# A helical minibinder against an acetyltransferase

The acetyltransferase surface covered by this binder includes neighboring helices, an arginine-bearing loop and a strand with tyrosines nearby. The binder has 89 residues, arranged as three helices and a short tail.

Target sequence: MSDQDVVLRVAGHSDLDVAGALFRSYLDFYEVKVEDPDAPREYLAQRLRGEESLVLLADVPGAGTVGFAQVYRTFSSLALRPMWILSDLYVDPSGRRSGAGRALLREVLRRAREAGVCGVQLETAYDNHVAQALYEAEGFERDPFHVYFHPLG

Starting binder: SKTLKEKIKDQIELSNKVIADYEEEVKKDPEIAEELEQLYEVRESLRDLYKEVDDDEDFDEEEIRKRFNEVLDFRGDVLDKTADKKGLK

Co-folded model of the target and the binder:
């Protein structure tokens, strides 16, 4: 894989300004209304403080930090093993044509294998065929389960 | 437990949907025209693989699987070039 030397790193608290900005851009892309401009950064800070997530950042020479992935750690009862959820994967326009999206995805998978979890789960929209094709190229397969959600306001 | 032939067919169908999405988007954003051309090439490669498997029951499965994975890897690279425009959720 010949990319532009995408450099992957784990976000710490010192990265919250840049990670928060990327997370804001991600939320804007999906038209999530954010009234408090600090809420995205504070959300990430809380997840890091609680050791509840893994946040990866993608750096591209000449463009800076251009993307991120956020992983939540959980369990699969049917496998009797730990499992990871890749909750968020985002590449900013500054990372266009850099390969950062696949680099982030592959790093999540590499770390998941090293951690010994049974798999990595993600969700993508039914009509997002581009994302579906990208994930399937990395070996993701559709599960034969529906996802049901009961809102609690 | 899908056969290799069925897997290739599935990927042709997915490529058709991706291409349709790009054909609509290129009308609004001509910058993705190069990627669309590459996606046509991908679909042709998949169709060629499907034909080889369909026409010859004695095909070399290991060699076809390697080529299939290479085509999918290339498609992934093409799609990643516009990850910022298409969203991944």
């Amino acid at each position: 894989m010949s990319d532009q030397d995408v450099v992957l790193r784990v976000a710490g608290h010192s990265d919250l300004d840049v990670a928060g900005a990327l997370f804001r851009s991600y939320l804007d892309f999906y038209e999530v209304k954010v009234e408090d401009p600090d809420a995205p950064r504070e959300y990430l800070a809380q997840r890091l403080r609680g050791e509840e997530s893994l946040v990866l950042l993608a750096d591209v020479p000449g463009a800076g930090t251009v993307g991120f992935a956020q992983v939540y750690r959980t369990f699969s009862s049917l496998a009797l093993r730990p499992m990871w959820i890749l909750s968020d994967l985002y590449v900013d326009p500054s990372g266009r044509r850099s390969g950062a999206g696949r680099a982030l995805l592959r790093e999540v998978l590499r770390r998941a294998r090293e951690a010994g979890v049974c798999g990595v789960q993600l969700e993508t929209a039914y009509d997002n065929h581009v994302a579906q094709a990208l994930y399937e190229a990395e070996g993701f397969e559709r599960d034969p389960f529906h996802v049901y959600f009961h809102p609690l306001g | 437990s899908k056969t290799l032939k069925e897997k290739i067919k599935d990927q042709i169908e997915l490529s058709n949907k991706v291409i349709a999405d790009y054909e609509e988007e290129v009308k609004k954003d001509p910058e993705i025209a190069e990627e669309l051309e590459q996606l046509y090439e991908v679909r042709e490669s998949l169709r060629d693989l499907y034909k080889e498997v369909d026409d010859d029951e004695d095909f070399d499965e290991e060699e076809i699987r390697k080529r299939f994975n290479e085509v999918l890897d290339f498609r992934g690279d093409v799609l990643d070039k516009t990850a910022d425009k298409k969203g991944l959720k």

All structures and binding outcomes described here come from computation, not measurement. Each design adds mutations to the running best, initially the starting binder, and they are carried forward only where stated. Mutations always refer to the binder, and the partners they contact belong to the target.

## The helical face and the tail

The first design is L14K/D80E/L88T. Binder Leu14 lies against target His129, Gln132 and Ala133, while Asp80 hydrogen-bonds to the backbone of Gly101 and Arg102. In the tail, Leu88 nestles among target Leu89, Ala131 and Leu134.

The combination is predicted to diminish binding. Lys14 gains a salt bridge to Glu136, and Glu80 bonds to the backbone of Gly99 through Gly101. Thr88 bonds to Tyr26 but leaves Ala131 and Leu134. Lost hydrophobic packing may contribute, although the mutations cannot be judged separately.

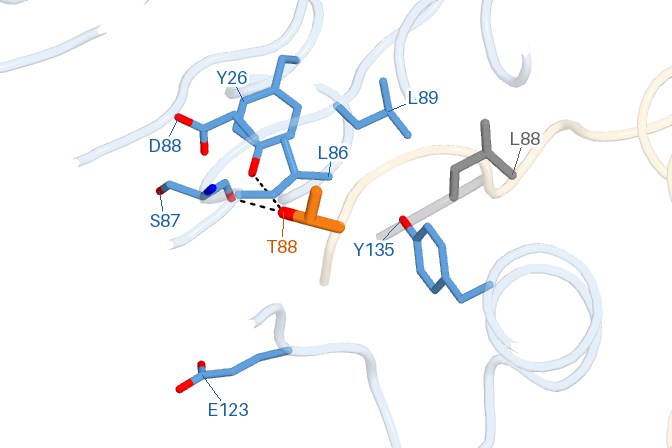
L88T near target Tyr26, Asp88 and Leu89, with the old side chain in gray, the new one in orange and target residues in blue. Each close-up shows one of several predicted models, with close polar atoms joined by dashes; some don't hold up in repeat predictions, and the text doesn't count them.

In Q11K/K81E/D84I, the original Gln11 hydrogen-bonds to target Glu136, Lys81 shares a backbone hydrogen bond with Arg97, and Asp84 touches Val91, Pro93 and Arg96. The modelled interaction gets weaker. Lys11 pairs with Glu136 and Ile84 finds Leu89, Val91 and Leu134, but Glu81 lacks the backbone bond. The new contacts apparently fail to repay those lost along the target loop.

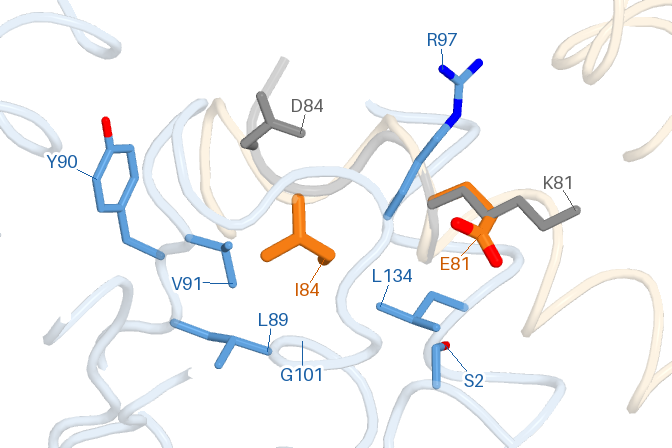
D84I and K81E with target Leu89, Val91, Arg97 and Leu134.

L14Q/D73E/D77Y changes the leucine beside target Ala133 and two aspartates in the third helix. Both form salt bridges with Arg102, and Asp73 also reaches Arg106. This design is strongly disfavored by the calculation. No reliable placement of the binder emerges, so disrupted charge pairing is only a possible explanation.

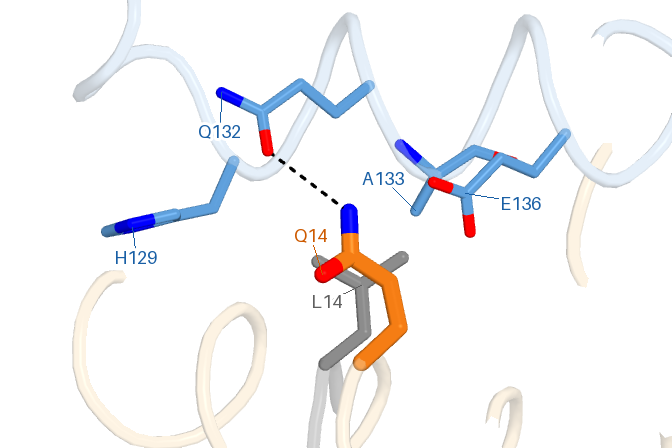
The L14Q site with target His129, Gln132, Ala133 and Glu136.

K81H alone replaces the lysine that rests against target Arg97. It is predicted to be tolerated, leaving the running best unchanged. His81 touches Met1 and Arg97 without the backbone hydrogen bond, which suggests that this bond is dispensable.

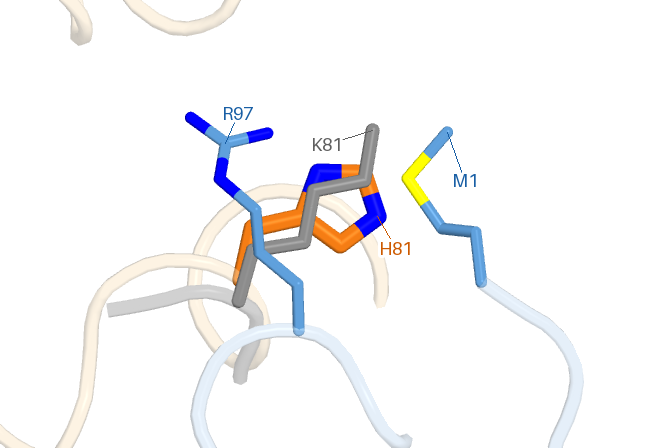
K81H beside target Met1 and Arg97.

Q11Y exchanges the first-helix glutamine bonded to target Glu136 for an aromatic residue. The result is inferior by the score. Tyr11 touches Glu136 without a hydrogen bond, and binder Asp80 loses its hold on Gly101. The ring may suit this polar site poorly or shift the binder.

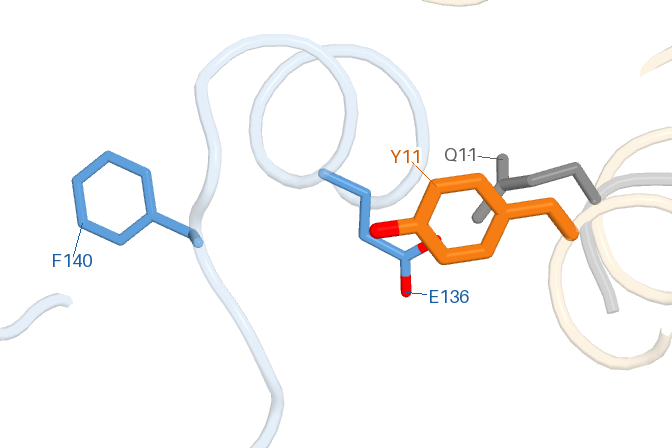
Q11Y near target Glu136 and Phe140.

## Along the third helix

G76A adds a methyl group where the binder only grazes target Arg102, Leu134 and Ala137. The mutation is predicted to boost binding and joins the running best. Ala76 sits against Arg102 and Leu134, and binder Leu88 gains a backbone hydrogen bond to target Leu89. Alanine probably fills a small gap, and it also favors a helix more than glycine does.

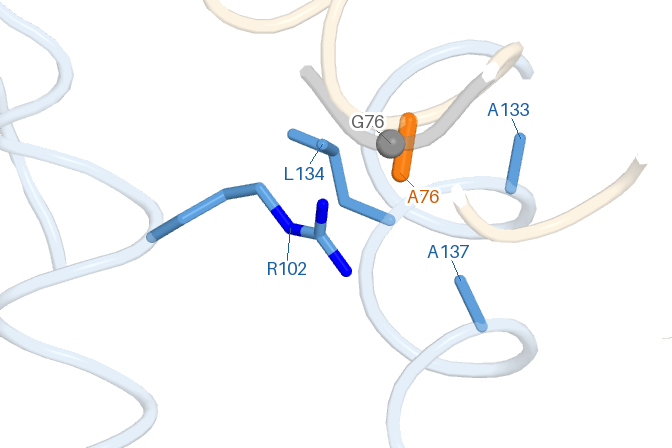
G76A among target Arg102, Ala133, Leu134 and Ala137.

At the end of this helix, K86R alters a lysine that now touches target Phe29. Predicted binding is about the same, so the lysine stays. Arg86 contacts Val130 while the tail gives up some contacts, and these changes may offset each other.

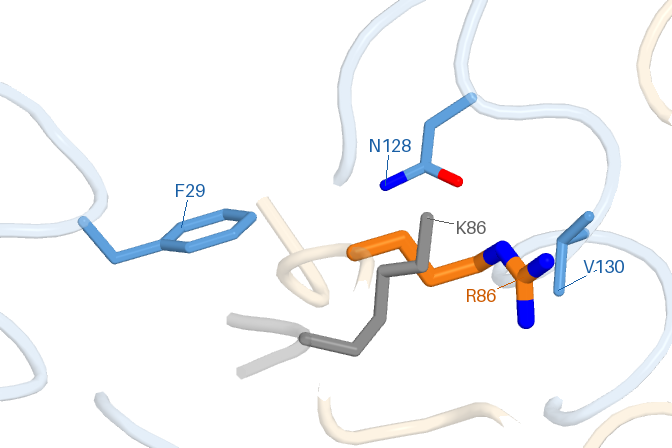
K86R with target Phe29, Asn128 and Val130.

The design K7Q/K17L/D80S spans two helices. Lys7 skims target Glu141, Lys17 leans on His129, and Asp80 fits against Gly99, Gly101 and Arg102. The modelled interaction gets much weaker. Gln7 has no lasting partner, Leu17 keeps His129, and Ser80 touches only Arg102, without the backbone hydrogen bond. A carboxylate suits the free backbone NH groups at the start of a target helix, so its removal is a plausible cause.

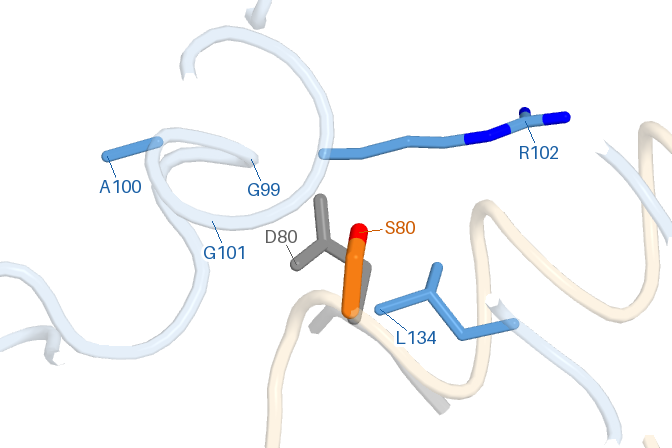
D80S beside target Gly99, Ala100, Gly101 and Arg102.

K86Y puts a ring in place of the lysine next to target Phe29. It is predicted to be advantageous, and the running best now carries G76A/K86Y. Tyr86 lies against Val130, and its backbone hydrogen-bonds to Asn128. Arginine also reaches Val130 without benefit, so the gain may come from the fit of the ring or the accompanying backbone position.

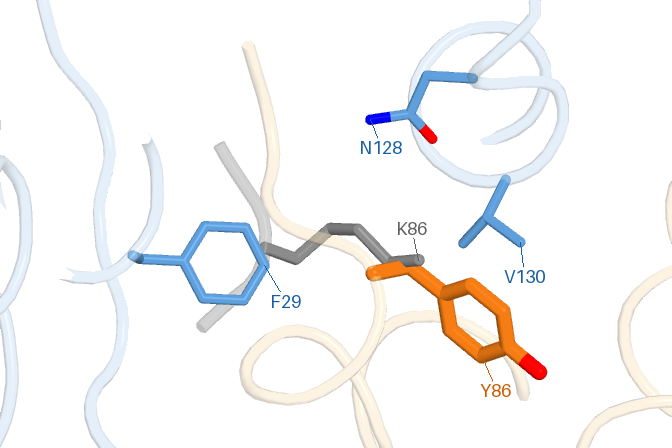
K86Y with target Phe29, Asn128 and Val130.

K17N/Y86L/K89N changes that tyrosine, the lysine on target His129 and the binder's terminal residue. Lys89 rests on Tyr30 and hydrogen-bonds, largely through its backbone, to Tyr30, Ser87, Thr124, Ala125 and Asn128.

The design is far inferior by the score. Asn17 retains His129, but Leu86 turns toward Leu89 and Leu134, and Asn89 makes only glancing contact. The likely cost is the loss of the hydrogen bonds that hold the tail, through either or both of the C-terminal mutations.

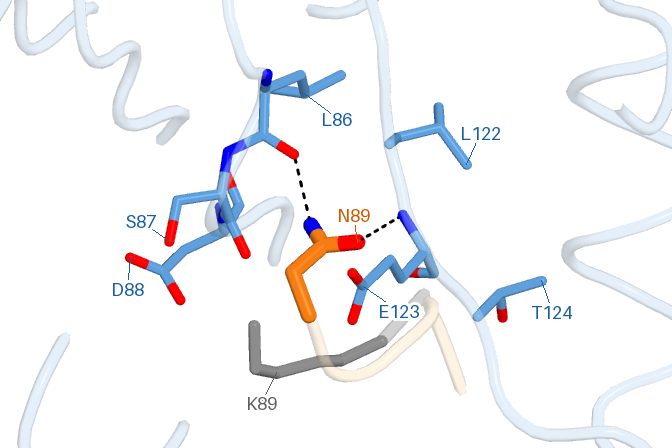
K89N near target Ser87, Asp88, Glu123 and Thr124.

## The first helix and target His129

In K17L/D21Y/L88I, the original Lys17 touches target His129 and Asp21 hydrogen-bonds to it, while Leu88 contacts Leu89 and Ala131. The calculation disfavors this set. Leu17 stays on His129, but Tyr21 trades the hydrogen bond for contact with Val130. Ile88 leaves Ala131, and one backbone bond switches from Tyr135 to Thr124. Either the lost polar bond or the different branching of isoleucine could be responsible.

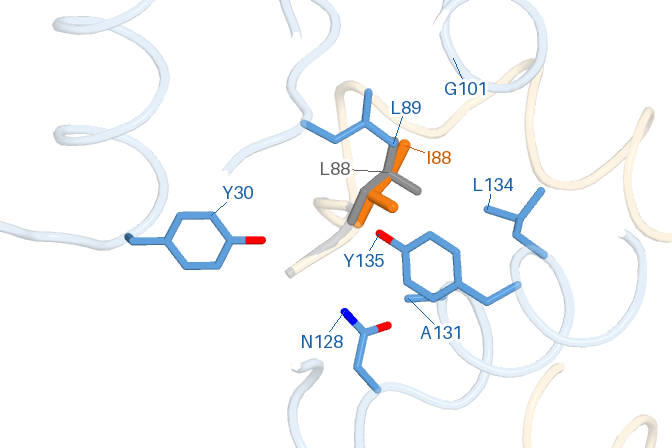
L88I among target Tyr30, Leu89, Ala131 and Tyr135.

L14R/K17E/Y22F affects Leu14 on target His129 and Ala133, Lys17 on His129, and Tyr22 at the fringe of Val130. The modelled interaction holds steady, and the running best stands. Arg14 gains a hydrogen bond to Gln132 and a salt bridge to Glu136, while Glu17 and Phe22 keep the old contacts. The new polar bonds may do little more than replace bonds to water.

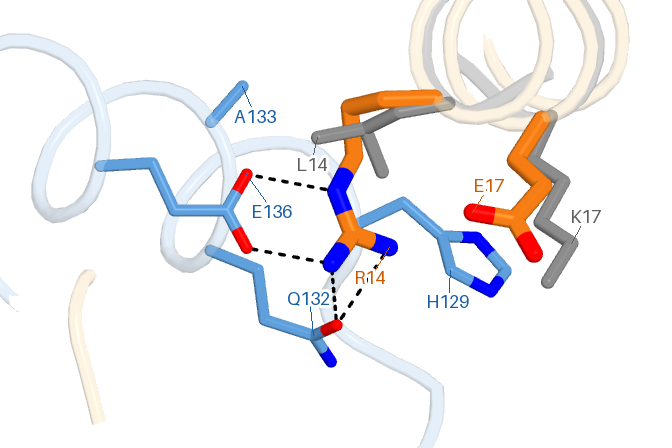
L14R and K17E with target His129, Gln132, Ala133 and Glu136.

On its own, K17L removes the charge from the side chain lying against target His129. The calculation is indifferent, and the mutation is not kept. Leu17 makes the same contact, which points to D21Y, L88I or both as the source of the loss in K17L/D21Y/L88I.

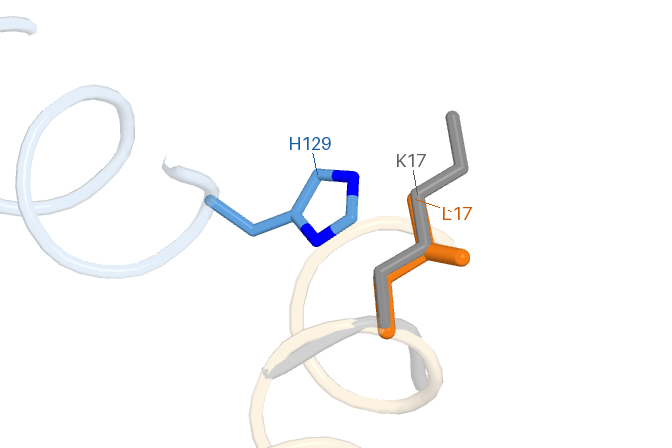
K17L against target His129.

## Around the target's arginines

E61Y/N69L/T82D changes three residues of the third helix, none in regular contact with the target. The design is superior by the score and becomes the running best. Asp82 forms a salt bridge with Arg96 as binder Asp84 loses its own, while Tyr61 and Leu69 remain off the interface. A better-placed charge may explain the gain, but effects of the other two mutations on the binder's fold cannot be excluded.

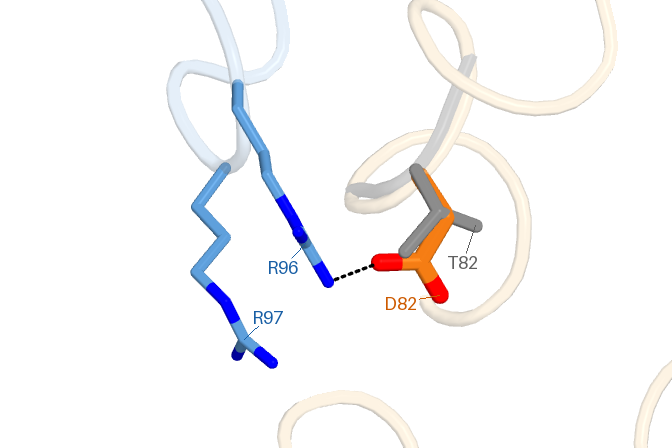
T82D beside target Arg96 and Arg97.

K17Q/A76R/L79E replaces residues that touch target His129, Arg102 and Val130, respectively. It is predicted to be severely damaging. Gln17 keeps its contact, and Glu79 brings a charge against nonpolar Val130 and Leu134. Arg76 pairs with Glu138 but sits close to Arg102 and Arg106, and binder Asp73 loses its salt bridges to both. Repulsion, crowding and partial burial of a charge probably act together.

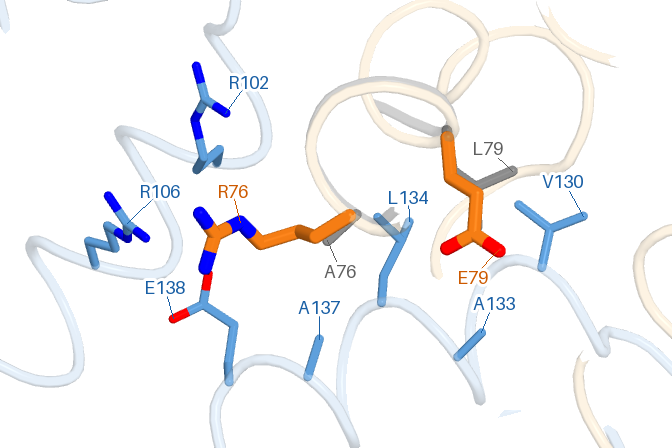
A76R and L79E with target Arg102, Arg106, Val130, Leu134 and Glu138.

K17L is next applied to the updated running best, where Lys17 still meets target His129. The mutation is predicted to be neutral and is not carried forward. Leu17 preserves the contact, again suggesting that it needs no charge. Binder Asp29 loses a salt bridge to Arg96 at no evident cost.

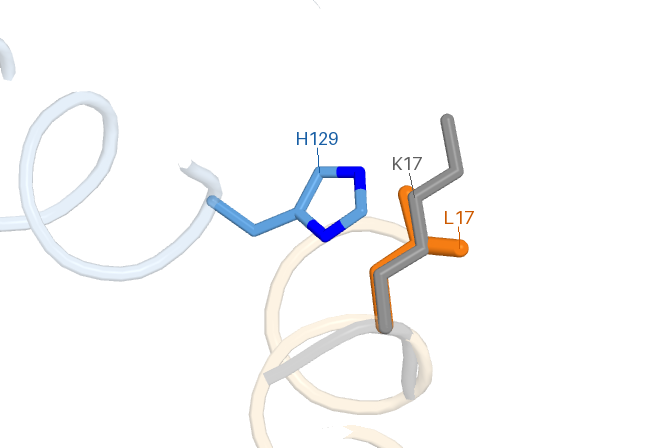
K17L next to target His129.

In D21H/I32E/K89H, the original Asp21 bonds to target His129, Ile32 of the second helix brushes Arg96 and Arg97, and Lys89 bonds to Tyr30, Ser87, Thr124 and Asn128. These mutations are predicted to diminish binding. Glu32 gains a salt bridge to Arg96 as binder Asp29 loses one. His21 touches Val130 instead of bonding to His129, and the His89 side chain bonds to Glu123 instead of Ser87. Either lost hydrogen bond could account for the decline.

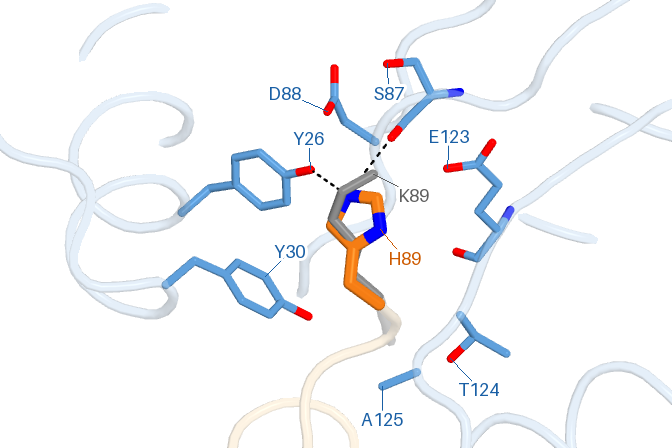
K89H near target Tyr30, Ser87, Glu123 and Thr124.

## The interface as a whole

The best design overall carries E61Y/N69L/G76A/T82D/K86Y. It is predicted to bind far better than the starting binder, and its interface is modelled with confidence.

Final binder: SKTLKEKIKDQIELSNKVIADYEEEVKKDPEIAEELEQLYEVRESLRDLYKEVDDDEDFDYEEIRKRFLEVLDFRADVLDKDADKYGLK

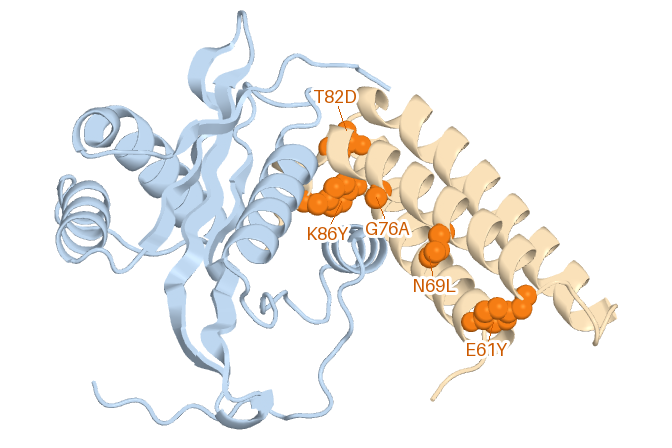
The final complex, with the target in pale blue, the binder in pale orange and the mutated side chains as orange spheres.

The predictions favor an acidic third helix on the binder. Asp73 and Asp77 face target Arg102, Asp82 faces Arg96, and Asp80 meets the backbone of Gly101 and Arg102. The clearest evidence, from single mutations, supports a small alanine at binder position 76 and a tyrosine at 86 against target Val130. Glutamine is likewise preferred to tyrosine at 11, opposite target Glu136.

Designs with several mutations suggest, less directly, keeping binder Asp21 for its hydrogen bond, Leu79 and Leu88 for nonpolar packing, and Lys89 to secure the tail. Position 17 accepts lysine or leucine about equally. The calculations disfavor designs that replace the aspartates around target Arg102, combine a bulky positive residue at 76 with a charge at 79, or loosen the tail's hydrogen bonds.